A nanobody against a Parcubacteria HTH HARE-type domain protein

The target was an HTH HARE-type domain-containing protein from the Parcubacteria group.

Target sequence, possibly a single domain of the protein: MTKKLSFSDAAYEILRQTNEALSSVELVDIALLKGLIETKGKTPEATMWSVLYLEGQRNGTKSRFILIGKDKWALSEWGKETIQVEIEKYNKDTQEIQLKI

Starting nanobody, numbered sequentially rather than by an antibody scheme: QVQLVESGGGLVQAGGSLRLSCTASGYTFPPVLMAWYRQAPGKERELVAAIALDGDTDYADSVKGRFTISRDNTKNTVSLQMDSLKPEDTAVYYCNAIDLDDGSPEIDDFWGQGTQVTVSS

Modelled complex:
């Protein structure tokens, strides 16, 4: 009865529901907890990262996902203001590079 | 400093085969993703094939069934077996590796110098 999702579709569903940027580790943990995916490998977080990154490489501006920094994933559909909020959260968490604009 | 060294390019007749190889050095951990891109004259660079740390693969539709990507994480080597080559496969092929360096807030994206593949008709 329950159908497993691809890693990218699971990430989309999770991000759409949480409405906040998440790391590949967080996405895998939530996806496994909710029974959305199955994992065959020892490093599902690397698989998640790679799948989301490659969607960007194939689709460019049409990708559903935006990478913030090293490993925070947002949805492009959230719009610029929401994504900027997530960028500021990332900068704070990484002991921020001070921006002079 | 990370360095990527490609080998295996050359001239081959249509229907022939080549095997590209790329070795990454200077990494602390195996790259999260290794890939081959290609660029033909007058065209934009395109993703050909990619392989994740756990062996999960992705291929451009134009090469599915003809090309096979593989990696050896103990040597940080990625290979591309190219069979049934066509003149449209003629391009410079670039090795790409992505390292999630723990000392940087951004991804580290490394490229080889490229190796020419020419497929004559």
């Amino acid at each position: 009865m329950t159908k497993k999702l691809s890693f990218s579709d699971a990430a989309y569903e999770i991000l759409r529901q949480t409405n906040e940027a998440l790391s590949s580790v967080e996405l895998v943990d939530i996806a496994l907890l909710k029974g959305l995916i199955e994992t065959k490998g020892k490093t599902p977080e690397a698989t998640m990262w790679s799948v989301l990154y490659l969607e960007g490489q194939r689709n460019g501006t049409k990708s559903r996902f935006i990478l913030i920094g090293k490993d925070k994933w947002a949805l492009s559909e959230w719009g610029k203001e929401t994504i900027q909020v997530e960028i500021e959260k990332y900068n704070k968490d990484t002991q921020e590079i001070q921006l002079k604009i | 400093q990370v360095q990527l060294v490609e080998s295996g390019g050359g001239l081959v007749q249509a229907g022939g085969s080549l095997r590209l190889s790329c070795t990454a050095s200077g990494y602390t951990f195996p790259p999260v993703l290794m890939a081959w891109y290609r660029q033909a004259p007058g065209k934009e660079r395109e993703l050909v094939a990619a392989i994740a740390l756990d062996g999960d693969t992705d291929y451009a539709d134009s090469v599915k069934g003809r090309f096979t990507i593989s990696r050896d994480n103990t040597k940080n080597t990625v290979s591309l077996q190219m069979d049934s080559l066509k003149p449209e496969d003629t391009a410079v092929y670039y090795c790409n590796a992505i390292d999630l360096d723990d000392g940087s807030p951004e991804i580290d994206d490394f490229w080889g110098q490229g190796t020419q593949v020419t497929v004559s008709s």

Every structure and outcome here came from computational prediction, not from measurement.

The first design combined Asp58Tyr in CDR2 with Ile107Pro in CDR3. Asp58 had formed a salt bridge with the target's Arg58, while Ile107 lay against its Leu67 and Lys70. As far as predicted binding went, the pair was detrimental. Pro107 kept those neighbors and added target Trp49, but Tyr58 gave up the salt bridge and rested on target Leu54. Losing the charge pair may have mattered, though neither swap was tested alone.

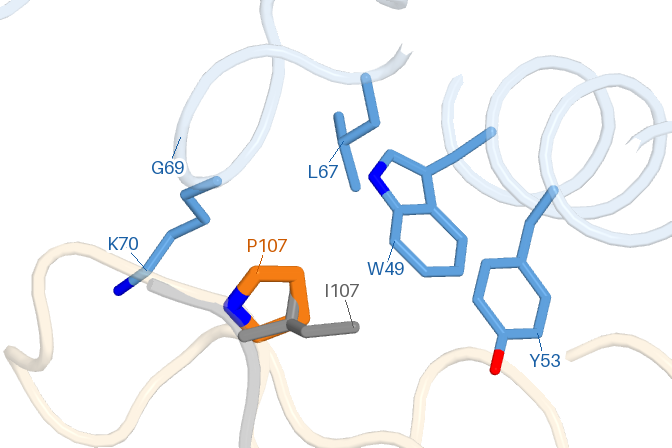
Ile107Pro near target Trp49, Leu67 and Lys70, with the old side chain gray, the new one orange and target residues blue. Dashes in these pictures mark polar contacts in a single prediction; the text follows the consensus of the predictions, so the two can differ.

The starting nanobody, still the incumbent, next received Asp58Leu and Tyr59Phe. Beside the Asp58 salt bridge, Tyr59 had made a backbone hydrogen bond to the same target arginine. The modeled complex suggested that these swaps loosened binding. Phe59 preserved the hydrogen bond, and Leu58 touched target Leu54 and Arg58 but had no charge to offer. A new salt bridge from binder Asp102 to target Lys70 evidently did not compensate.

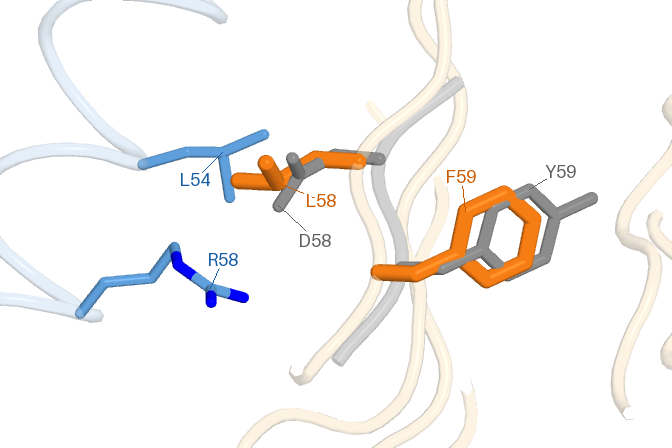
Asp58Leu and Tyr59Phe beside target Leu54 and Arg58.

Leu33Gly in CDR1 was paired with Pro105Leu in CDR3. Leu33 had nestled against target Tyr53 and Leu54. Pro105 had leaned on target Tyr90 and made backbone hydrogen bonds with it and Lys70. This form was predicted to grip the target far less tightly, and it had no reliable placement. Glycine would strip away a hydrophobic contact with the target helix, a plausible cause, though the swaps could not be separated.

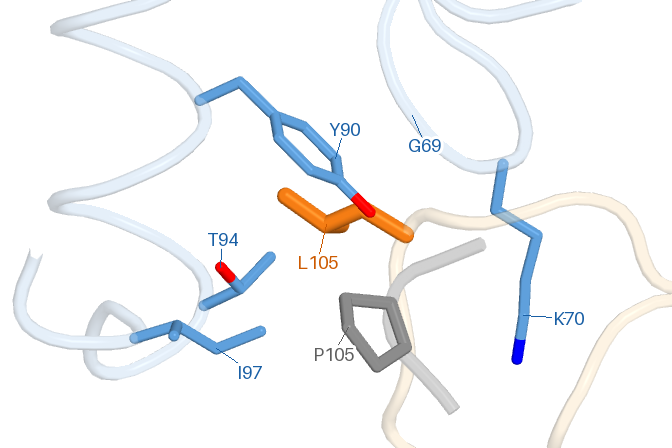
Pro105Leu, laid onto the incumbent's pose, near target Lys70, Tyr90 and Thr94.

Ile98Tyr altered a CDR3 residue that sat against the target's aromatic Trp49 and Tyr53. Per the model, binding moved downward from the incumbent. Tyr98 retained both contacts and hydrogen-bonded to Tyr53. Elsewhere, binder Leu33 reached Trp49 and the Asp102 salt bridge appeared, while framework Leu47 lost touch with target Arg58. The larger ring may have shifted the fit at a cost exceeding these gains.

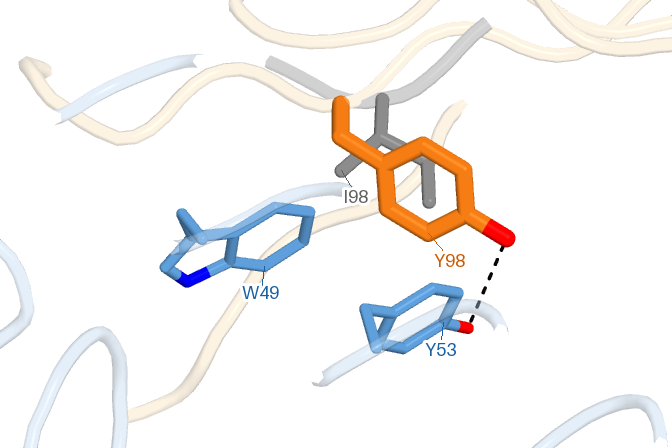
Ile98Tyr beside target Trp49 and Tyr53.

Ala50Ile enlarged a CDR2 residue whose methyl group met target Leu54. When it was modeled, the complex was severely destabilized, and no dependable binding arrangement emerged. Although isoleucine suits a leucine partner chemically, the space probably could not hold a branched side chain.

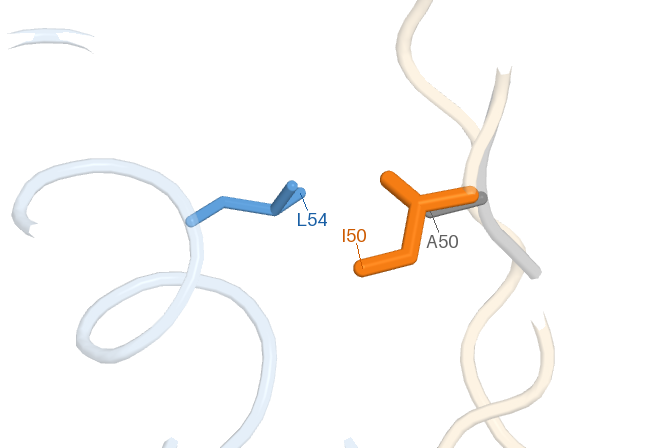
Ala50Ile beside target Leu54.

Ile98Leu and Asp101Leu came together in CDR3, where Ile98 had contacted target Trp49 and Tyr53 and Asp101 had made a backbone hydrogen bond to target Lys70. The predicted verdict was far worse than the incumbent. The binder could not be positioned with certainty, leaving no trustworthy contacts to inspect. Reshaped packing, a lost negative charge near the lysine, or both could have been responsible.

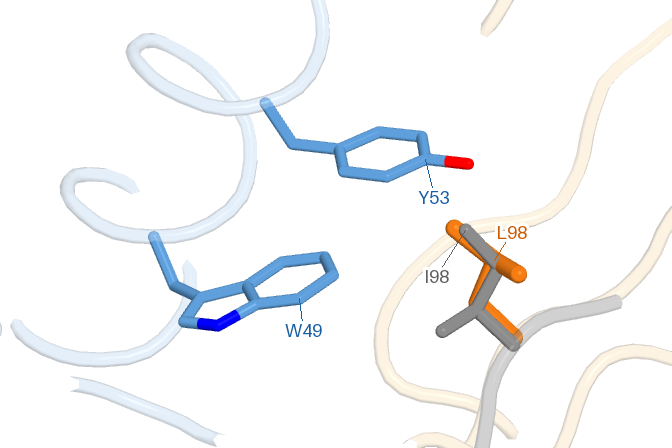
Ile98Leu beside target Trp49 and Tyr53.

Another design joined Ala52Tyr in CDR2 to Ile107Ser. Ala52 had only grazed target Ser50, whereas Ile107 had rested against target Leu67 and Lys70. For predicted binding, the combination was highly detrimental, with no convincing docked structure. Tyrosine might have crowded the target helix, and a small polar serine would poorly replace isoleucine's nonpolar surface. Either could account for the result.

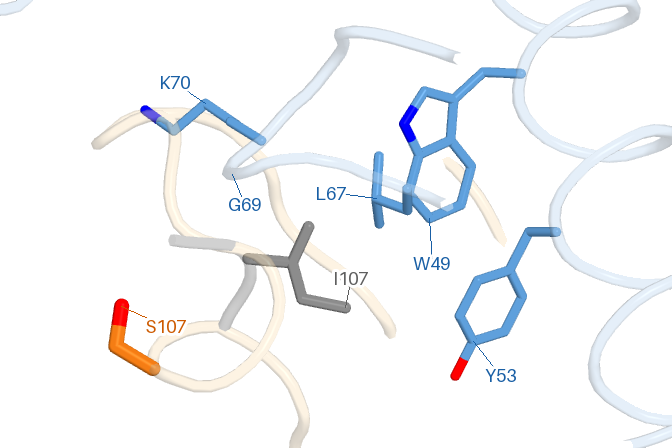
Ile107Ser, laid onto the incumbent's pose, near target Trp49, Leu67 and Lys70.

Ile98Leu was then made alone, at the position facing target Trp49 and Tyr53. The modeled complex indicated looser binding than the incumbent's. Leu98 met the same rings, and Asp102 again paired with target Lys70, so the contacts did not explain the decline. Since both an isomer and a tyrosine fell short, isoleucine's particular shape seemed to matter. The steeper drop in the earlier double swap suggested that Asp101Leu had added harm, at least alongside Leu98.

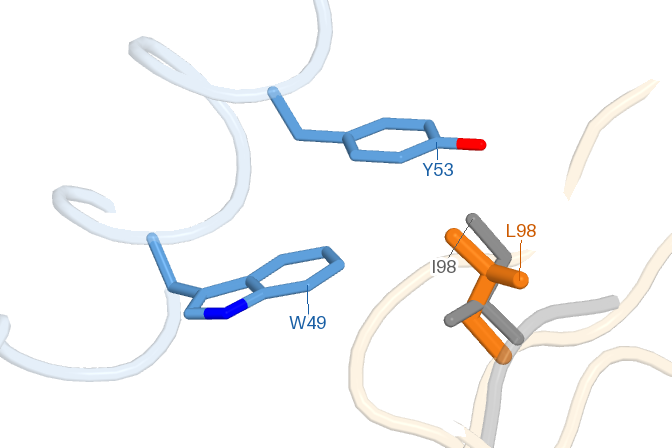
Ile98Leu as a single swap, with target Trp49 and Tyr53.

Leu100Ala shortened a CDR3 side chain that touched both Trp49 and Lys70 of the target. The alanine form was expected to hold the target much more weakly, and its position on the target was unresolved. Leucine can cover both an indole ring and the hydrocarbon stem of a lysine, and a methyl group presumably could not span them.

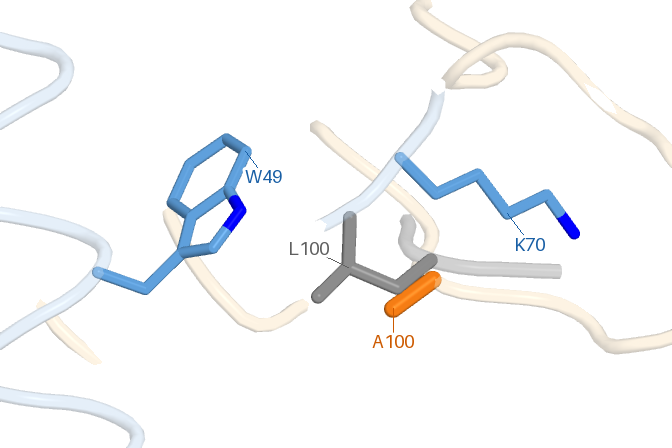
Leu100Ala near target Trp49 and Lys70.

Asp58Glu lengthened the binder's salt-bridge partner for target Arg58 by a methylene group. In the model, binding fell relative to the incumbent. Glu58 kept the bridge and also touched target Leu54, and the Asp102 bridge returned. Charge alone therefore seemed insufficient. The shorter aspartate may have met the arginine with better geometry or less loss of flexibility.

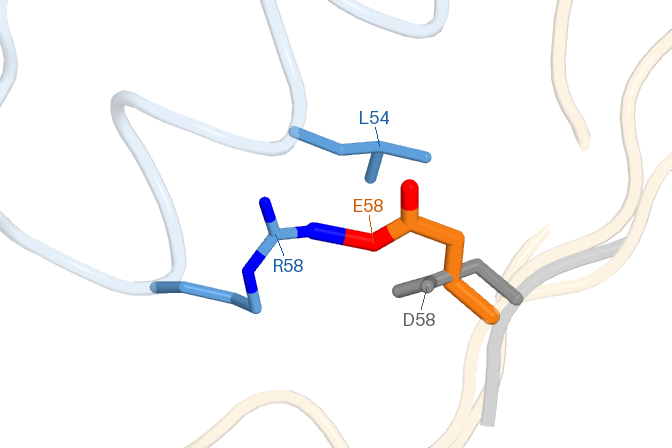
Asp58Glu beside target Leu54 and Arg58.

Pro105Glu replaced the CDR3 proline that lay against target Tyr90 and shared backbone hydrogen bonds with Tyr90 and Lys70. When this swap was modeled, the stability of the complex was essentially unaffected. Glu105 kept only the hydrogen bond to Tyr90, but met target Thr94 and hydrogen-bonded to target Gln98. The gains apparently balanced the losses, and the incumbent stayed.

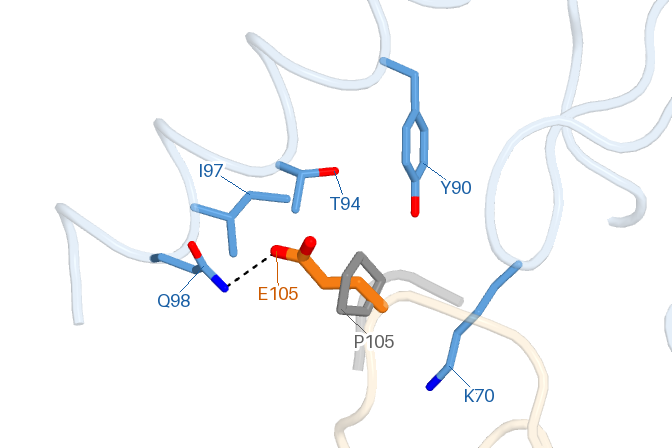
Pro105Glu near target Lys70, Tyr90, Thr94 and Gln98.

Pro31Phe changed a CDR1 residue with no consistent target contact. The prediction came out better, and this design became the incumbent. Phe31 made no lasting contact either, so direct interactions did not explain the gain. Removing proline's constraint may have let the loop settle differently, an idea consistent with the backbone hydrogen bond now seen between neighboring Val32 and target Ser50.

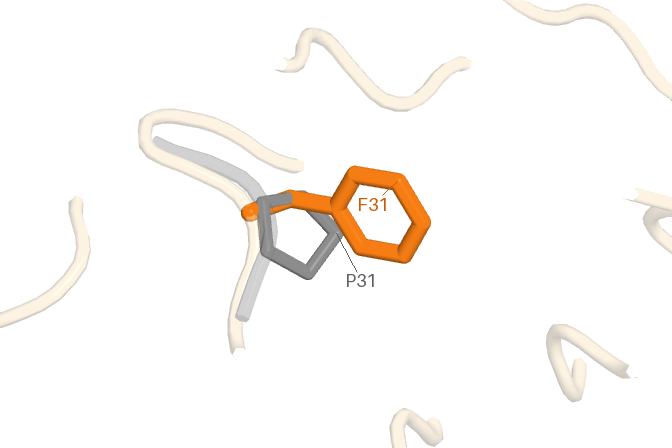
Pro31Phe, with no target residue close enough to be drawn.

With Phe31 in place, Leu33Met was combined with Leu53Ala in CDR2. Leu33 had contacted target Tyr53 and Leu54, and binder Leu53 had covered target Thr43 and Ala46. In terms of predicted binding, the pair was unfavorable. Met33 kept its partners and added target Ser50, while Ala53 merely brushed its own. The lost nonpolar cover was a likely cost, although methionine may have contributed.

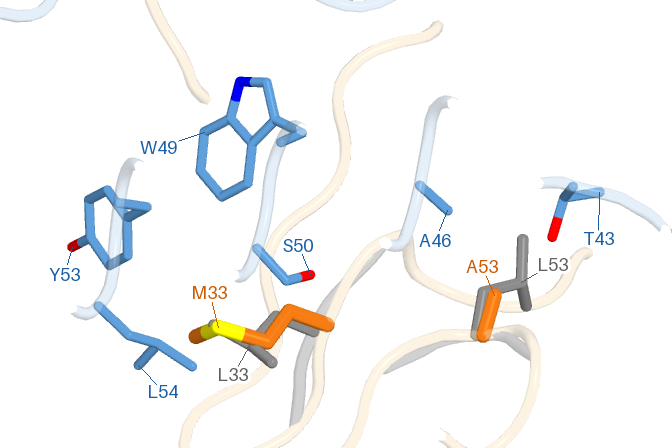
Leu33Met and Leu53Ala near target Thr43, Ala46, Ser50, Tyr53 and Leu54.

Val32Pro was made in the incumbent's CDR1, where valine lay against target Ala46 and Trp49 and made the backbone hydrogen bond to Ser50. The modeled complex pointed to much looser binding. Pro32 kept only a glancing contact with Ser50, and binder Ile107 lost a contact with Trp49 that the incumbent had. Proline lacks an amide hydrogen and restricts the backbone, which probably disrupted both the hydrogen bond and the packing.

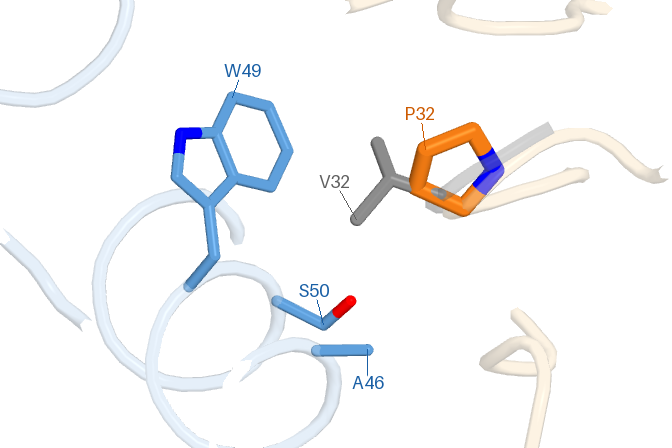
Val32Pro near target Ala46, Trp49 and Ser50.

Pro105Val revisited the proline that touched target Tyr90 and hydrogen-bonded through the backbone to Tyr90 and Lys70. The valine form was predicted to grip about as tightly as the incumbent, and it was not adopted. Val105 preserved both hydrogen bonds while its side chain met target Thr94 instead of Tyr90. Tolerance of both valine and glutamate suggested a permissive position, and cast more suspicion on Leu33Gly in the earlier pairing with Pro105Leu.

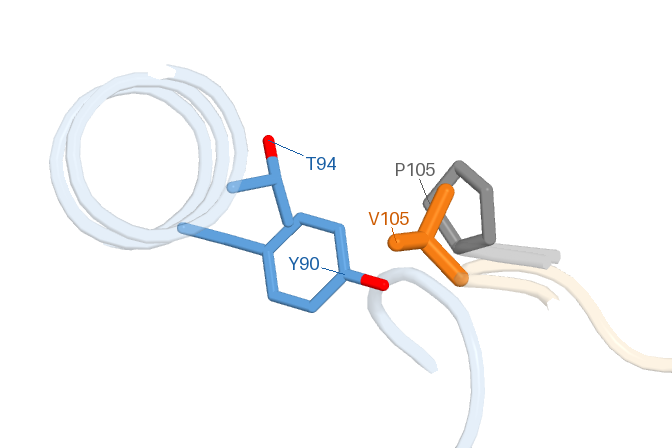
Pro105Val beside target Tyr90 and Thr94.

Leu33Phe put an aromatic ring where the CDR1 leucine met target Tyr53 and Leu54. Modeled binding dropped sharply from the incumbent's. Phe33 touched target Trp49, Ser50 and Tyr53 but lost Leu54, and binder Ile107 again parted from Trp49. The rigid ring seemingly could not occupy leucine's place and disturbed the packing around the tryptophan.

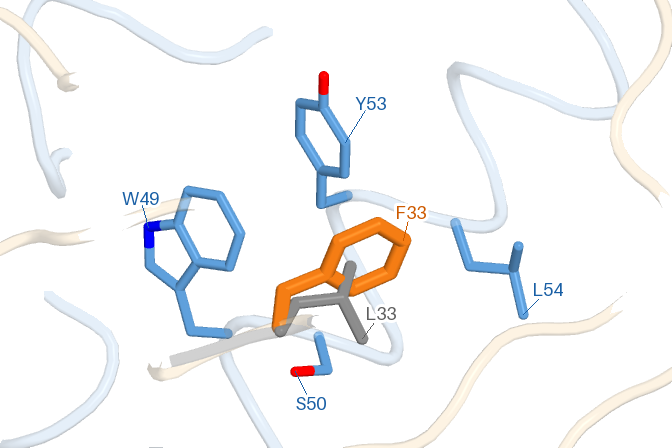
Leu33Phe among target Trp49, Ser50, Tyr53 and Leu54.

Phe29Gly and Val32Ile were made together in CDR1. Phe29 had no persistent target contact, while Val32 touched target Ala46 and Trp49 and hydrogen-bonded through the backbone to Ser50. When the pair was modeled, the complex was stabilized, and this design became the incumbent. Gly29 made no steady contact, and Ile32 kept all of valine's partners. Isoleucine may have filled the space more fully, or glycine may have relaxed the loop, but neither could be credited alone.

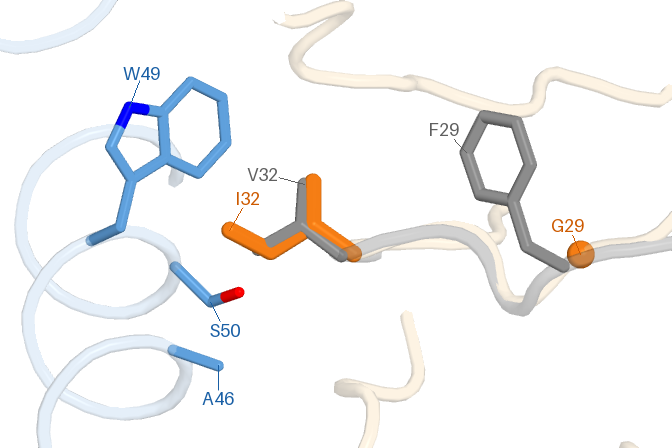
Val32Ile and Phe29Gly, with target Ala46, Trp49 and Ser50.

That design was the best overall, carrying Phe29Gly, Pro31Phe and Val32Ile. It was predicted to bind far better than the starting nanobody, with a confidently modeled interface.

Final sequence: QVQLVESGGGLVQAGGSLRLSCTASGYTGPFILMAWYRQAPGKERELVAAIALDGDTDYADSVKGRFTISRDNTKNTVSLQMDSLKPEDTAVYYCNAIDLDDGSPEIDDFWGQGTQVTVSS

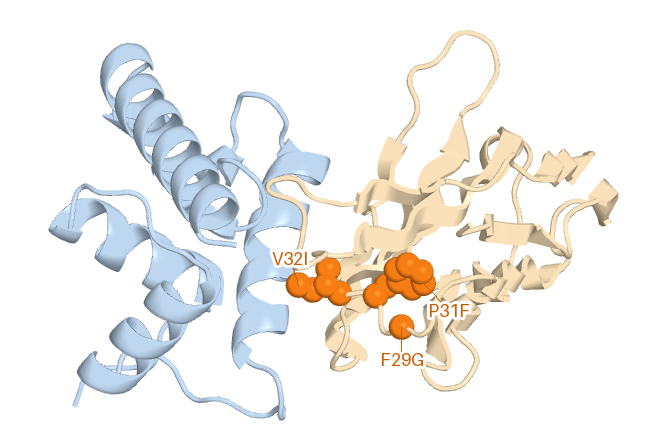
The final complex, with the target pale blue, the binder pale orange and side chains that differ from the start as orange spheres.

The predictions favored closely fitted aliphatic side chains against the target helix bearing Ala46, Trp49, Tyr53 and Leu54. On the binder, that meant isoleucine or valine at 32 with its backbone hydrogen bond to target Ser50, leucine at 33 and 100, isoleucine at 98 and a small alanine at 50. Leu53 and Ile107 supplied further nonpolar cover, though they were changed only in pairs. Around this core, target Arg58 was best met by aspartate at 58, and target Lys70 by backbone hydrogen bonds from binder residues 101, 104 and 105. Hydrogen bonds from binder Tyr37 to target Gln57 and binder Asp54 to target Thr47 were present in the final design but untested.

The computed gains came from CDR1, with phenylalanine at 31 and the pairing of Gly29 with Ile32, while position 105 accepted varied chemistry. The predictions disfavored aromatic rings at 33 and 98, added bulk at 50, proline at 32 and trimming at 100, and even conservative swaps at 58 and 98. Preserving the fit of the core appeared to count for more than acquiring additional contacts.